# A nanobody against PduA

The target is PduA, a shell protein of the propanediol utilization microcompartment, from the Klebsiella/Raoultella group: MKSLGVIETRGLVAAVQAVDAACKSAGVSCIGYRKVGSGLVSVCFEGEISAIHTAIERGVAVAALIDPQVKSLTIARPERSVVDALSTLKGRPPRAERCRAA

The starting nanobody is: QVQLQESGGGSVQAGGSLKLSCAASGRTSYISVYGWFRQAPGQDREFVATIILHHLTFYADSVKGRFTISRDNAKNTGYLQMNSLKPEDTAVYYCAANTPSTVGGLNGYDYWGQGTQVTVSS

Predicted complex (target, then binder):
Amino acid sequence: MKSLGVIETRGLVAAVQAVDAACKSAGVSCIGYRKVGSGLVSVCFEGEISAIHTAIERGVAVAALIDPQVKSLTIARPERSVVDALSTLKGRPPRAERCRAA
Amino acid sequence: QVQLQESGGGSVQAGGSLKLSCAASGRTSYISVYGWFRQAPGQDREFVATIILHHLTFYADSVKGRFTISRDNAKNTGYLQMNSLKPEDTAVYYCAANTPSTVGGLNGYDYWGQGTQVTVSS
């Protein structure tokens, strides 16, 4: 069963940095992101629980250098409907590389 | 520790609306996730909706377009607006929640309310 990781940043720059750091540190896939008014960006990752934990720790550490109020969440066993709904997110943040499996 | 209290349940006719509330209290500086689940007699608990952090929302297919999850951080409260209710929506509705320092639980939520009954008659 795949787990989910979410990082929420103020600003796209912090989100791009979080995605880059997370994907380089562990075998997770970036499912996509959602940008809303007020400058908040959520980026979502999918992978095994241990990989998600590592990716989130690294992504948050890097994002915090830009956005000290960065927040994150790990969902170990997400509802199937939540996982399926994630396909409605955009693929990758603008100007960011896609996440790659290590 | 977080305590969750649901309210706003009751009986309505098909096509009606209800708004459920989930008040969080205790040592809460920030609720990272609110979720709503429901359980009809003799059935497994079913996911209804979740709001993750500030804005990321997801819904079960059976309620999409009819239900809206939201939150008010100043009141430490999550909400579920239920419109166009059907008899199939009859169930006990449970609020669930997590904080940023909490990892996983049943369906990813560590804290659960006691439930509120929603009954939709034909």

The site spans target strands (including E8, R34 and K71 to A76), a loop (R77 to E79) and helical residues such as V82, A85 and L86. Numbering runs sequentially along each chain, and substitutions are always in the binder. Every structure and binding effect described here is inferred by computation, not observed.

## CDR2 and the target's strands

Q: What do H54D in CDR2 and G104D in CDR3 do to the starting design?

A: Together they are expected to enhance affinity, and this variant becomes the current lead. The start has no reliable placement on PduA. Now D54 forms a salt bridge with target K71 and a backbone hydrogen bond to E8, despite sharing E8's charge, while D104 pairs with target R77. Either aspartate could be responsible.

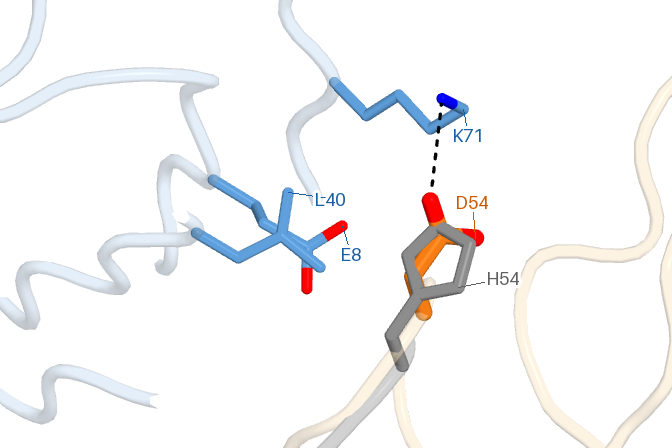
H54D near target E8, L40 and K71, with the old side chain gray, the new one orange and target residues blue. The close-ups each come from a single predicted structure, whose polar contacts are dashed; some don't hold up in repeat predictions, and the text doesn't count them.

Q: What about H55S, next door?

A: It is superior by the score and is carried forward. Serine gives up histidine's hydrogen bond to target S42 and some packing, but still bonds to E8 and touches V36. A small hydroxyl may fit beside the carboxylate more comfortably than a ring.

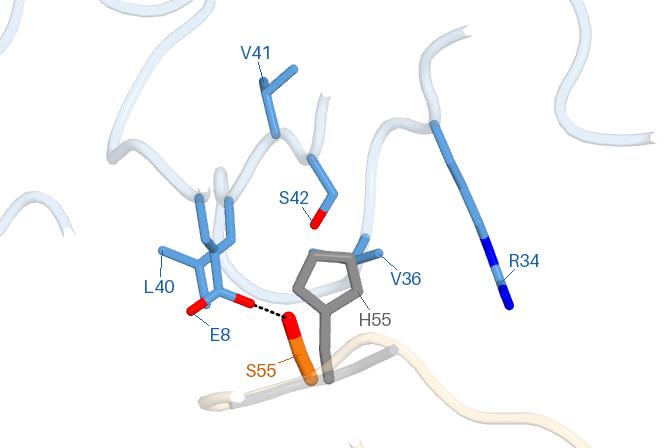
H55S with target E8, R34, V36, L40, V41 and S42.

Q: What if D54K reverses the charge?

A: The variant is far less likely to bind, by the model, and has no dependable pose. Lysine might seem a good partner for target E8, but it replaces the salt bridge to K71 with probable repulsion.

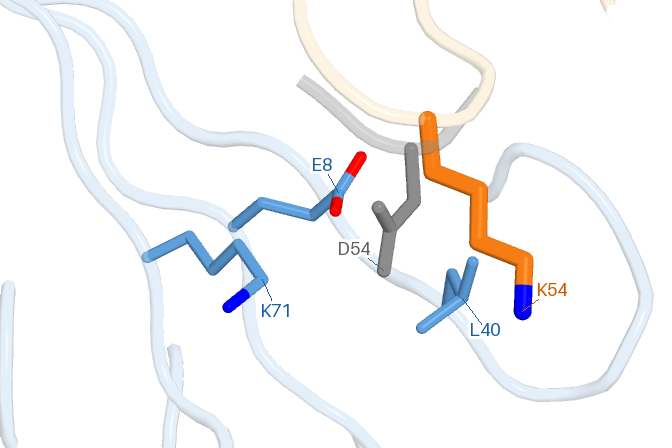
D54K with target E8, L40 and K71.

Q: How do L53N and S55R fare together?

A: They are expected to reduce affinity sharply, and the model cannot settle on a placement. L53 normally lies against target V6, E8 and K71 to L73. Polar asparagine may serve that surface poorly, or arginine may crowd serine's place by E8.

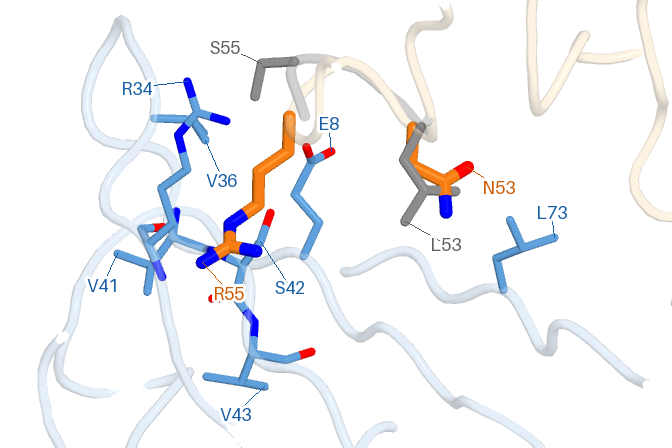
L53N and S55R, laid onto the earlier pose, with target E8, R34, V36, S42 and L73.

Q: And L56F combined with V103H in CDR3?

A: This pair is far inferior by the score, with no trustworthy pose. In the current lead, L56 only grazes the target, whereas V103 packs against target L73 and I75 and makes backbone hydrogen bonds with T74 and A76, like an added strand. Either ring could be too bulky.

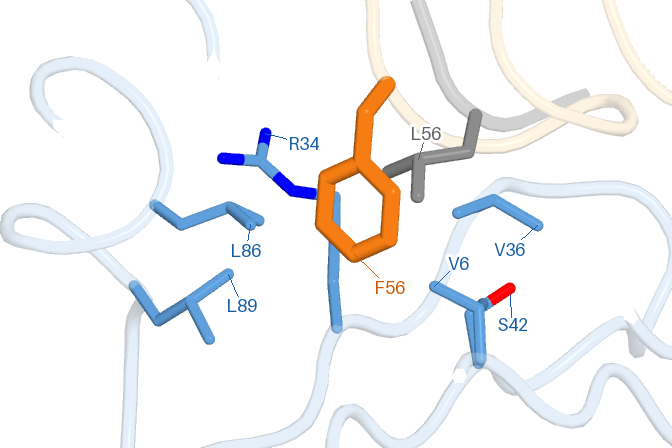
L56F with target V6, R34, V36, S42, L86 and L89.

## CDR3, CDR2 and the target's loop and helix

Q: What happens when G105N and G108P replace two CDR3 glycines?

A: Predicted affinity falls steeply. Position 105 loses its backbone bond to target A76, and binder S101 and V103 lose theirs to T74. P108 gains packing on target I75, E79 and V82, evidently without compensating. The loop may need a shape that glycine allows.

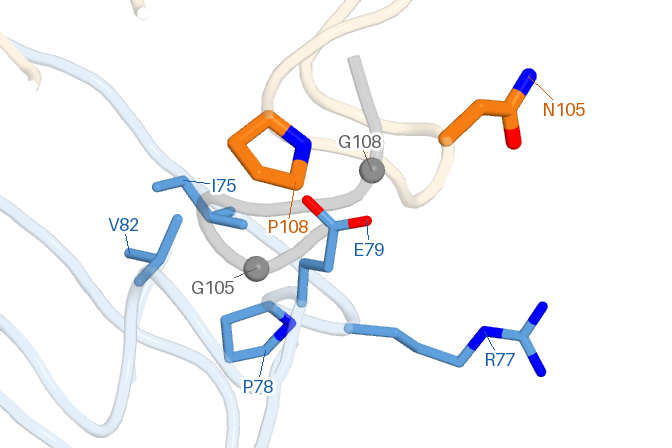
G105N and G108P, with the old binder laid onto the new pose, near target I75, R77, P78, E79 and V82.

Q: What does F58S do in CDR2?

A: By the model, it makes binding much less likely. Phenylalanine rests on target A85 and L86, while serine reaches only A85. The pose shifts and CDR3 loses contacts with target L73 and T74, suggesting that hydrophobic contact on the helix steadies the whole interface.

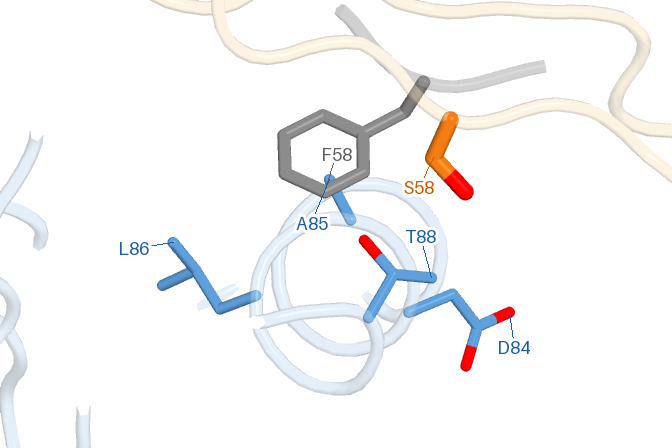
F58S with target D84, A85, L86 and T88.

Q: How does D104T compare with the current lead?

A: It is inferior by the score. Neutral threonine merely brushes target A76 and R77, so the salt bridge is gone, and neighboring CDR3 contacts with L73 and T74 go too. The charge pair probably helps hold this loop in place.

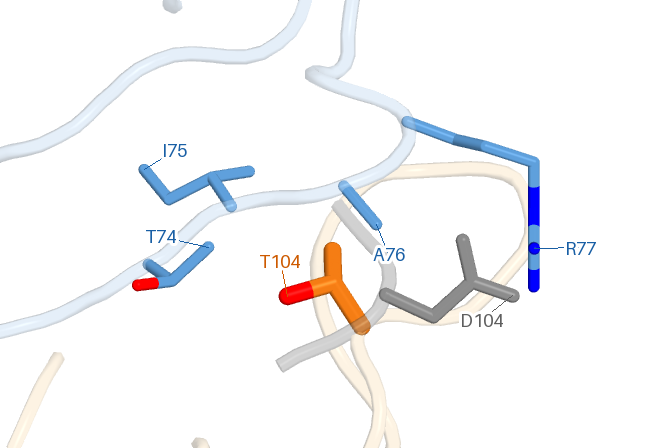
D104T with target T74, I75, A76 and R77.

Q: What follows from I52H in CDR2 with G108R in CDR3?

A: A large drop in affinity is expected, and no credible pose emerges. Both original residues barely reach the target, I52 near E8, L73 and I75, and G108 near E79. Their contacts therefore do not explain the loss.

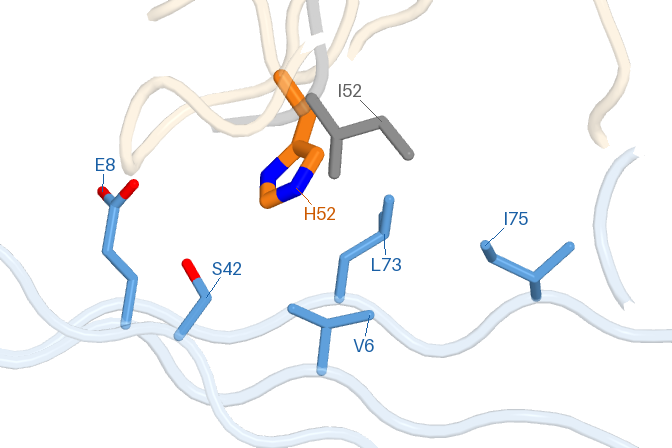
I52H, laid onto the earlier pose, with target V6, E8, S42, L73 and I75.

Q: What about F58I?

A: This substitution is far superior by the score and gives the new current lead. Isoleucine packs on the same target A85 and L86 as phenylalanine, so the partners alone do not explain the gain. A branched aliphatic chain may fit the helix better than a ring, while providing the nonpolar surface serine lacks.

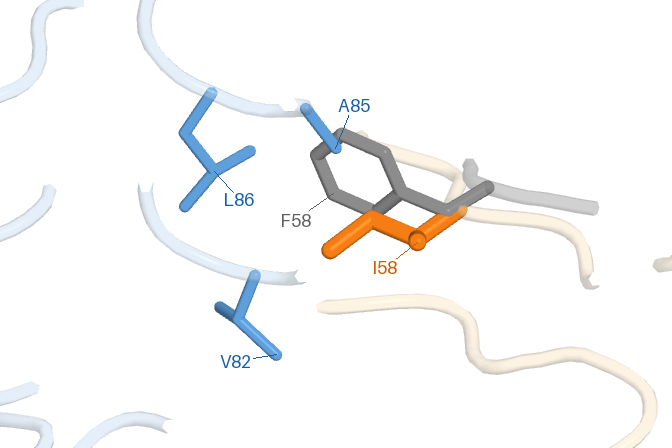
F58I with target V82, A85 and L86.

## Around target E8, K71 and E79

Q: How does the model judge D54T with S55I?

A: It finds the variant much less likely to bind. T54 hydrogen-bonds to target E8 but loses the K71 salt bridge. I55 abandons serine's bonds to E8 and packs on target S42 and L89, while binder I58 slips off L86. Both lost polar interactions could matter.

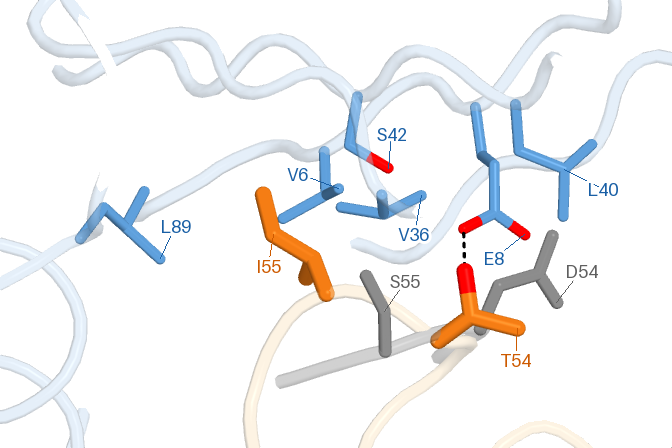
S55I and D54T, with the old binder laid onto the new pose, near target V6, E8, V36, L40, S42 and L89.

Q: And L53F together with L106N in CDR3?

A: They are expected to reduce affinity greatly, leaving the pose uncertain. Phenylalanine may be too large for leucine's seat by target V6 and L73. L106 only skims target E79 in the current lead, but its replacement cannot be ruled out as a cause.

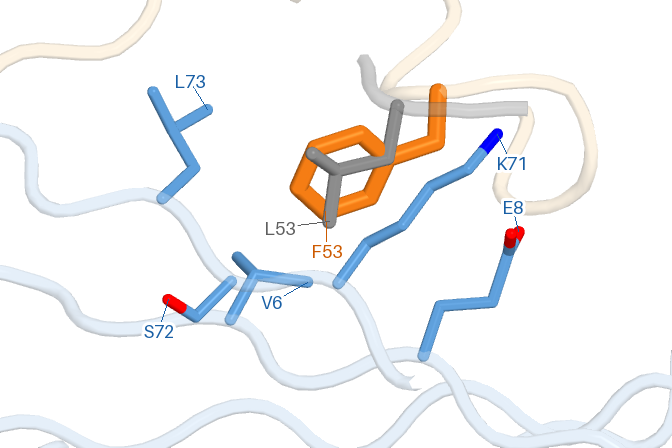
L53F with target V6, E8, K71, S72 and L73.

Q: What if D54N keeps the shape and removes the charge?

A: The variant is inferior by the score. Asparagine hydrogen-bonds to target E8 and avoids the like-charge contact, but loses K71. The salt bridge appears to be worth more than that relief.

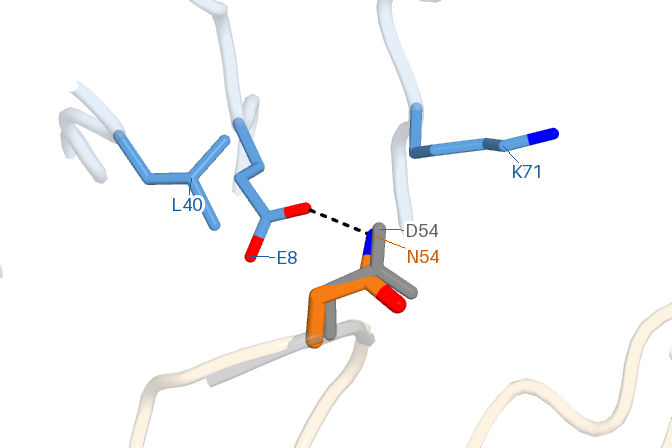
D54N with target E8, L40 and K71.

Q: What comes of P100R and N107R in CDR3?

A: The pair is expected to enhance affinity and joins the current lead. N107 has no stable target contact, whereas R107 packs against target E79, adding a salt bridge and a backbone hydrogen bond. R100, like proline, hardly touches target L73. The contacts point to R107, though neither substitution is tested alone.

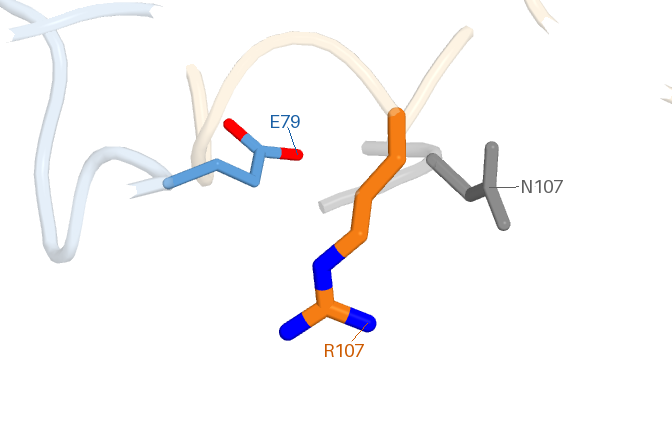
N107R with target E79.

Q: Where does D54S stand?

A: It is less likely to bind, by the model. Serine bonds to target E8 but loses K71, and binder S55 and T57 lose backbone bonds to target E8 and R34. As with asparagine, hydrogen bonding seems unable to replace the negative charge.

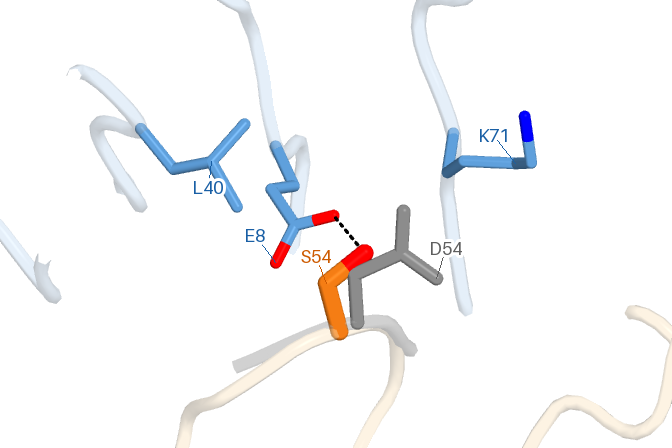
D54S with target E8, L40 and K71.

## The flanks of CDR2, and CDR1

Q: What do L56K and S101G do together?

A: By the score, they are markedly inferior. In the current lead, L56 packs on target V6, R34, S42 and L86. Lysine keeps only L86 and brings positive charge close to R34. G101 retains the backbone bond to target T74, so lysine is the likelier cause, although added CDR3 flexibility could contribute.

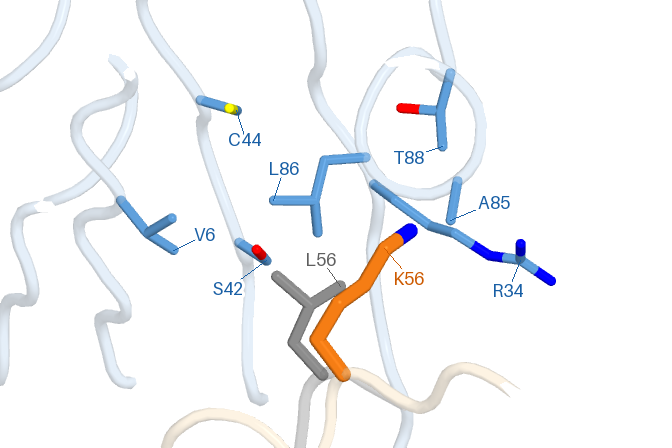
L56K with target V6, R34, S42, C44, A85, L86 and T88.

Q: How about L53V with R107Q?

A: This combination is expected to reduce affinity. Valine keeps target E8 and K71 but no longer reaches V6, S72 or L73. Glutamine retains the packing and backbone bond at target E79, without the salt bridge.

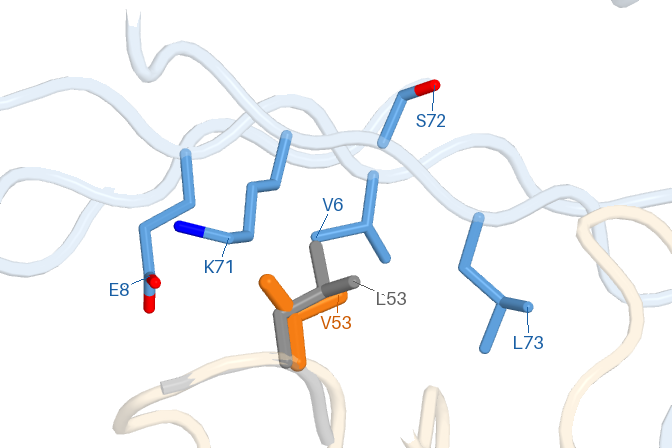
L53V, from the double variant, with target V6, E8, K71, S72 and L73.

Q: And L53V alone?

A: It too is inferior by the score, so this substitution is costly even with R107 in place. The same packing disappears, and binder T57 loses its backbone bond to target R34. Leucine's extra reach seems necessary to span these strands.

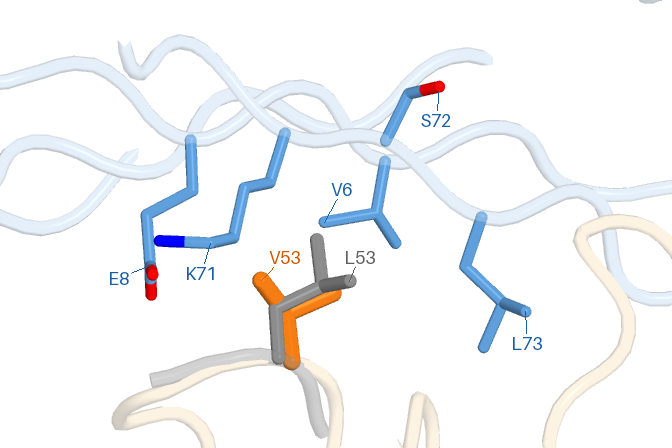
L53V alone, with target V6, E8, K71, S72 and L73.

Q: What does S32T do in CDR1?

A: Predicted affinity is essentially unchanged, and the current lead stays. Both residues only graze target L73, so the extra methyl group probably has little to work with.

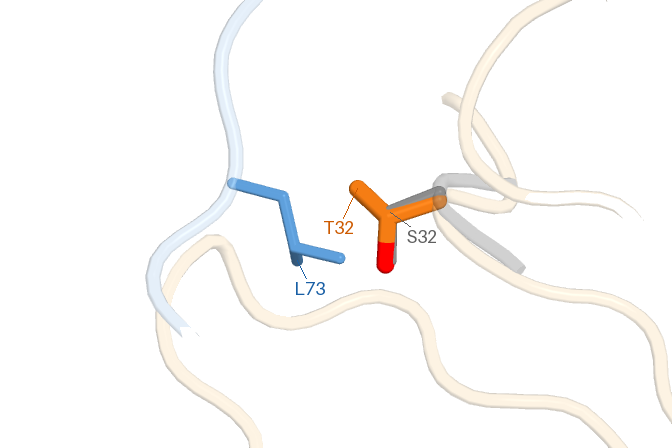
S32T with target L73.

## The whole interface

The best design carries H54D, H55S, F58I, P100R, G104D and N107R. It is far superior to the start by the score, and its interface is confidently predicted.

Its sequence is: QVQLQESGGGSVQAGGSLKLSCAASGRTSYISVYGWFRQAPGQDREFVATIILDSLTIYADSVKGRFTISRDNAKNTGYLQMNSLKPEDTAVYYCAANTRSTVDGLRGYDYWGQGTQVTVSS

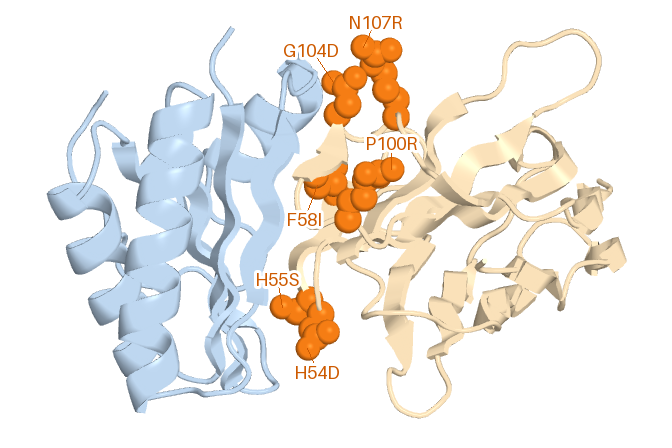
The final complex, with the target pale blue, the binder pale orange and side chains that differ from the start as orange spheres.

In CDR2, the predictions favor leucine at 53 across target V6 and L73, aspartate at 54 for target K71, and a small polar serine at 55 for target E8. They favor aliphatic side chains toward the helix, with L56 against target L86 and I58 against A85 and L86.

In CDR3, they favor preserving the backbone bonds from S101, V103 and G105 to target T74 and A76. Aspartate at 104 complements target R77, and arginine at 107 appears to suit target E79, though that evidence comes from paired substitutions.

The predictions argue against neutralizing 54 or 104, making 54 positive, shortening 53, or putting a small polar residue at 58. With less certainty, they also disfavor positive charge near target R34, bulky replacements in the CDR2 stretch from 53 to 56, and replacing both glycines at 105 and 108.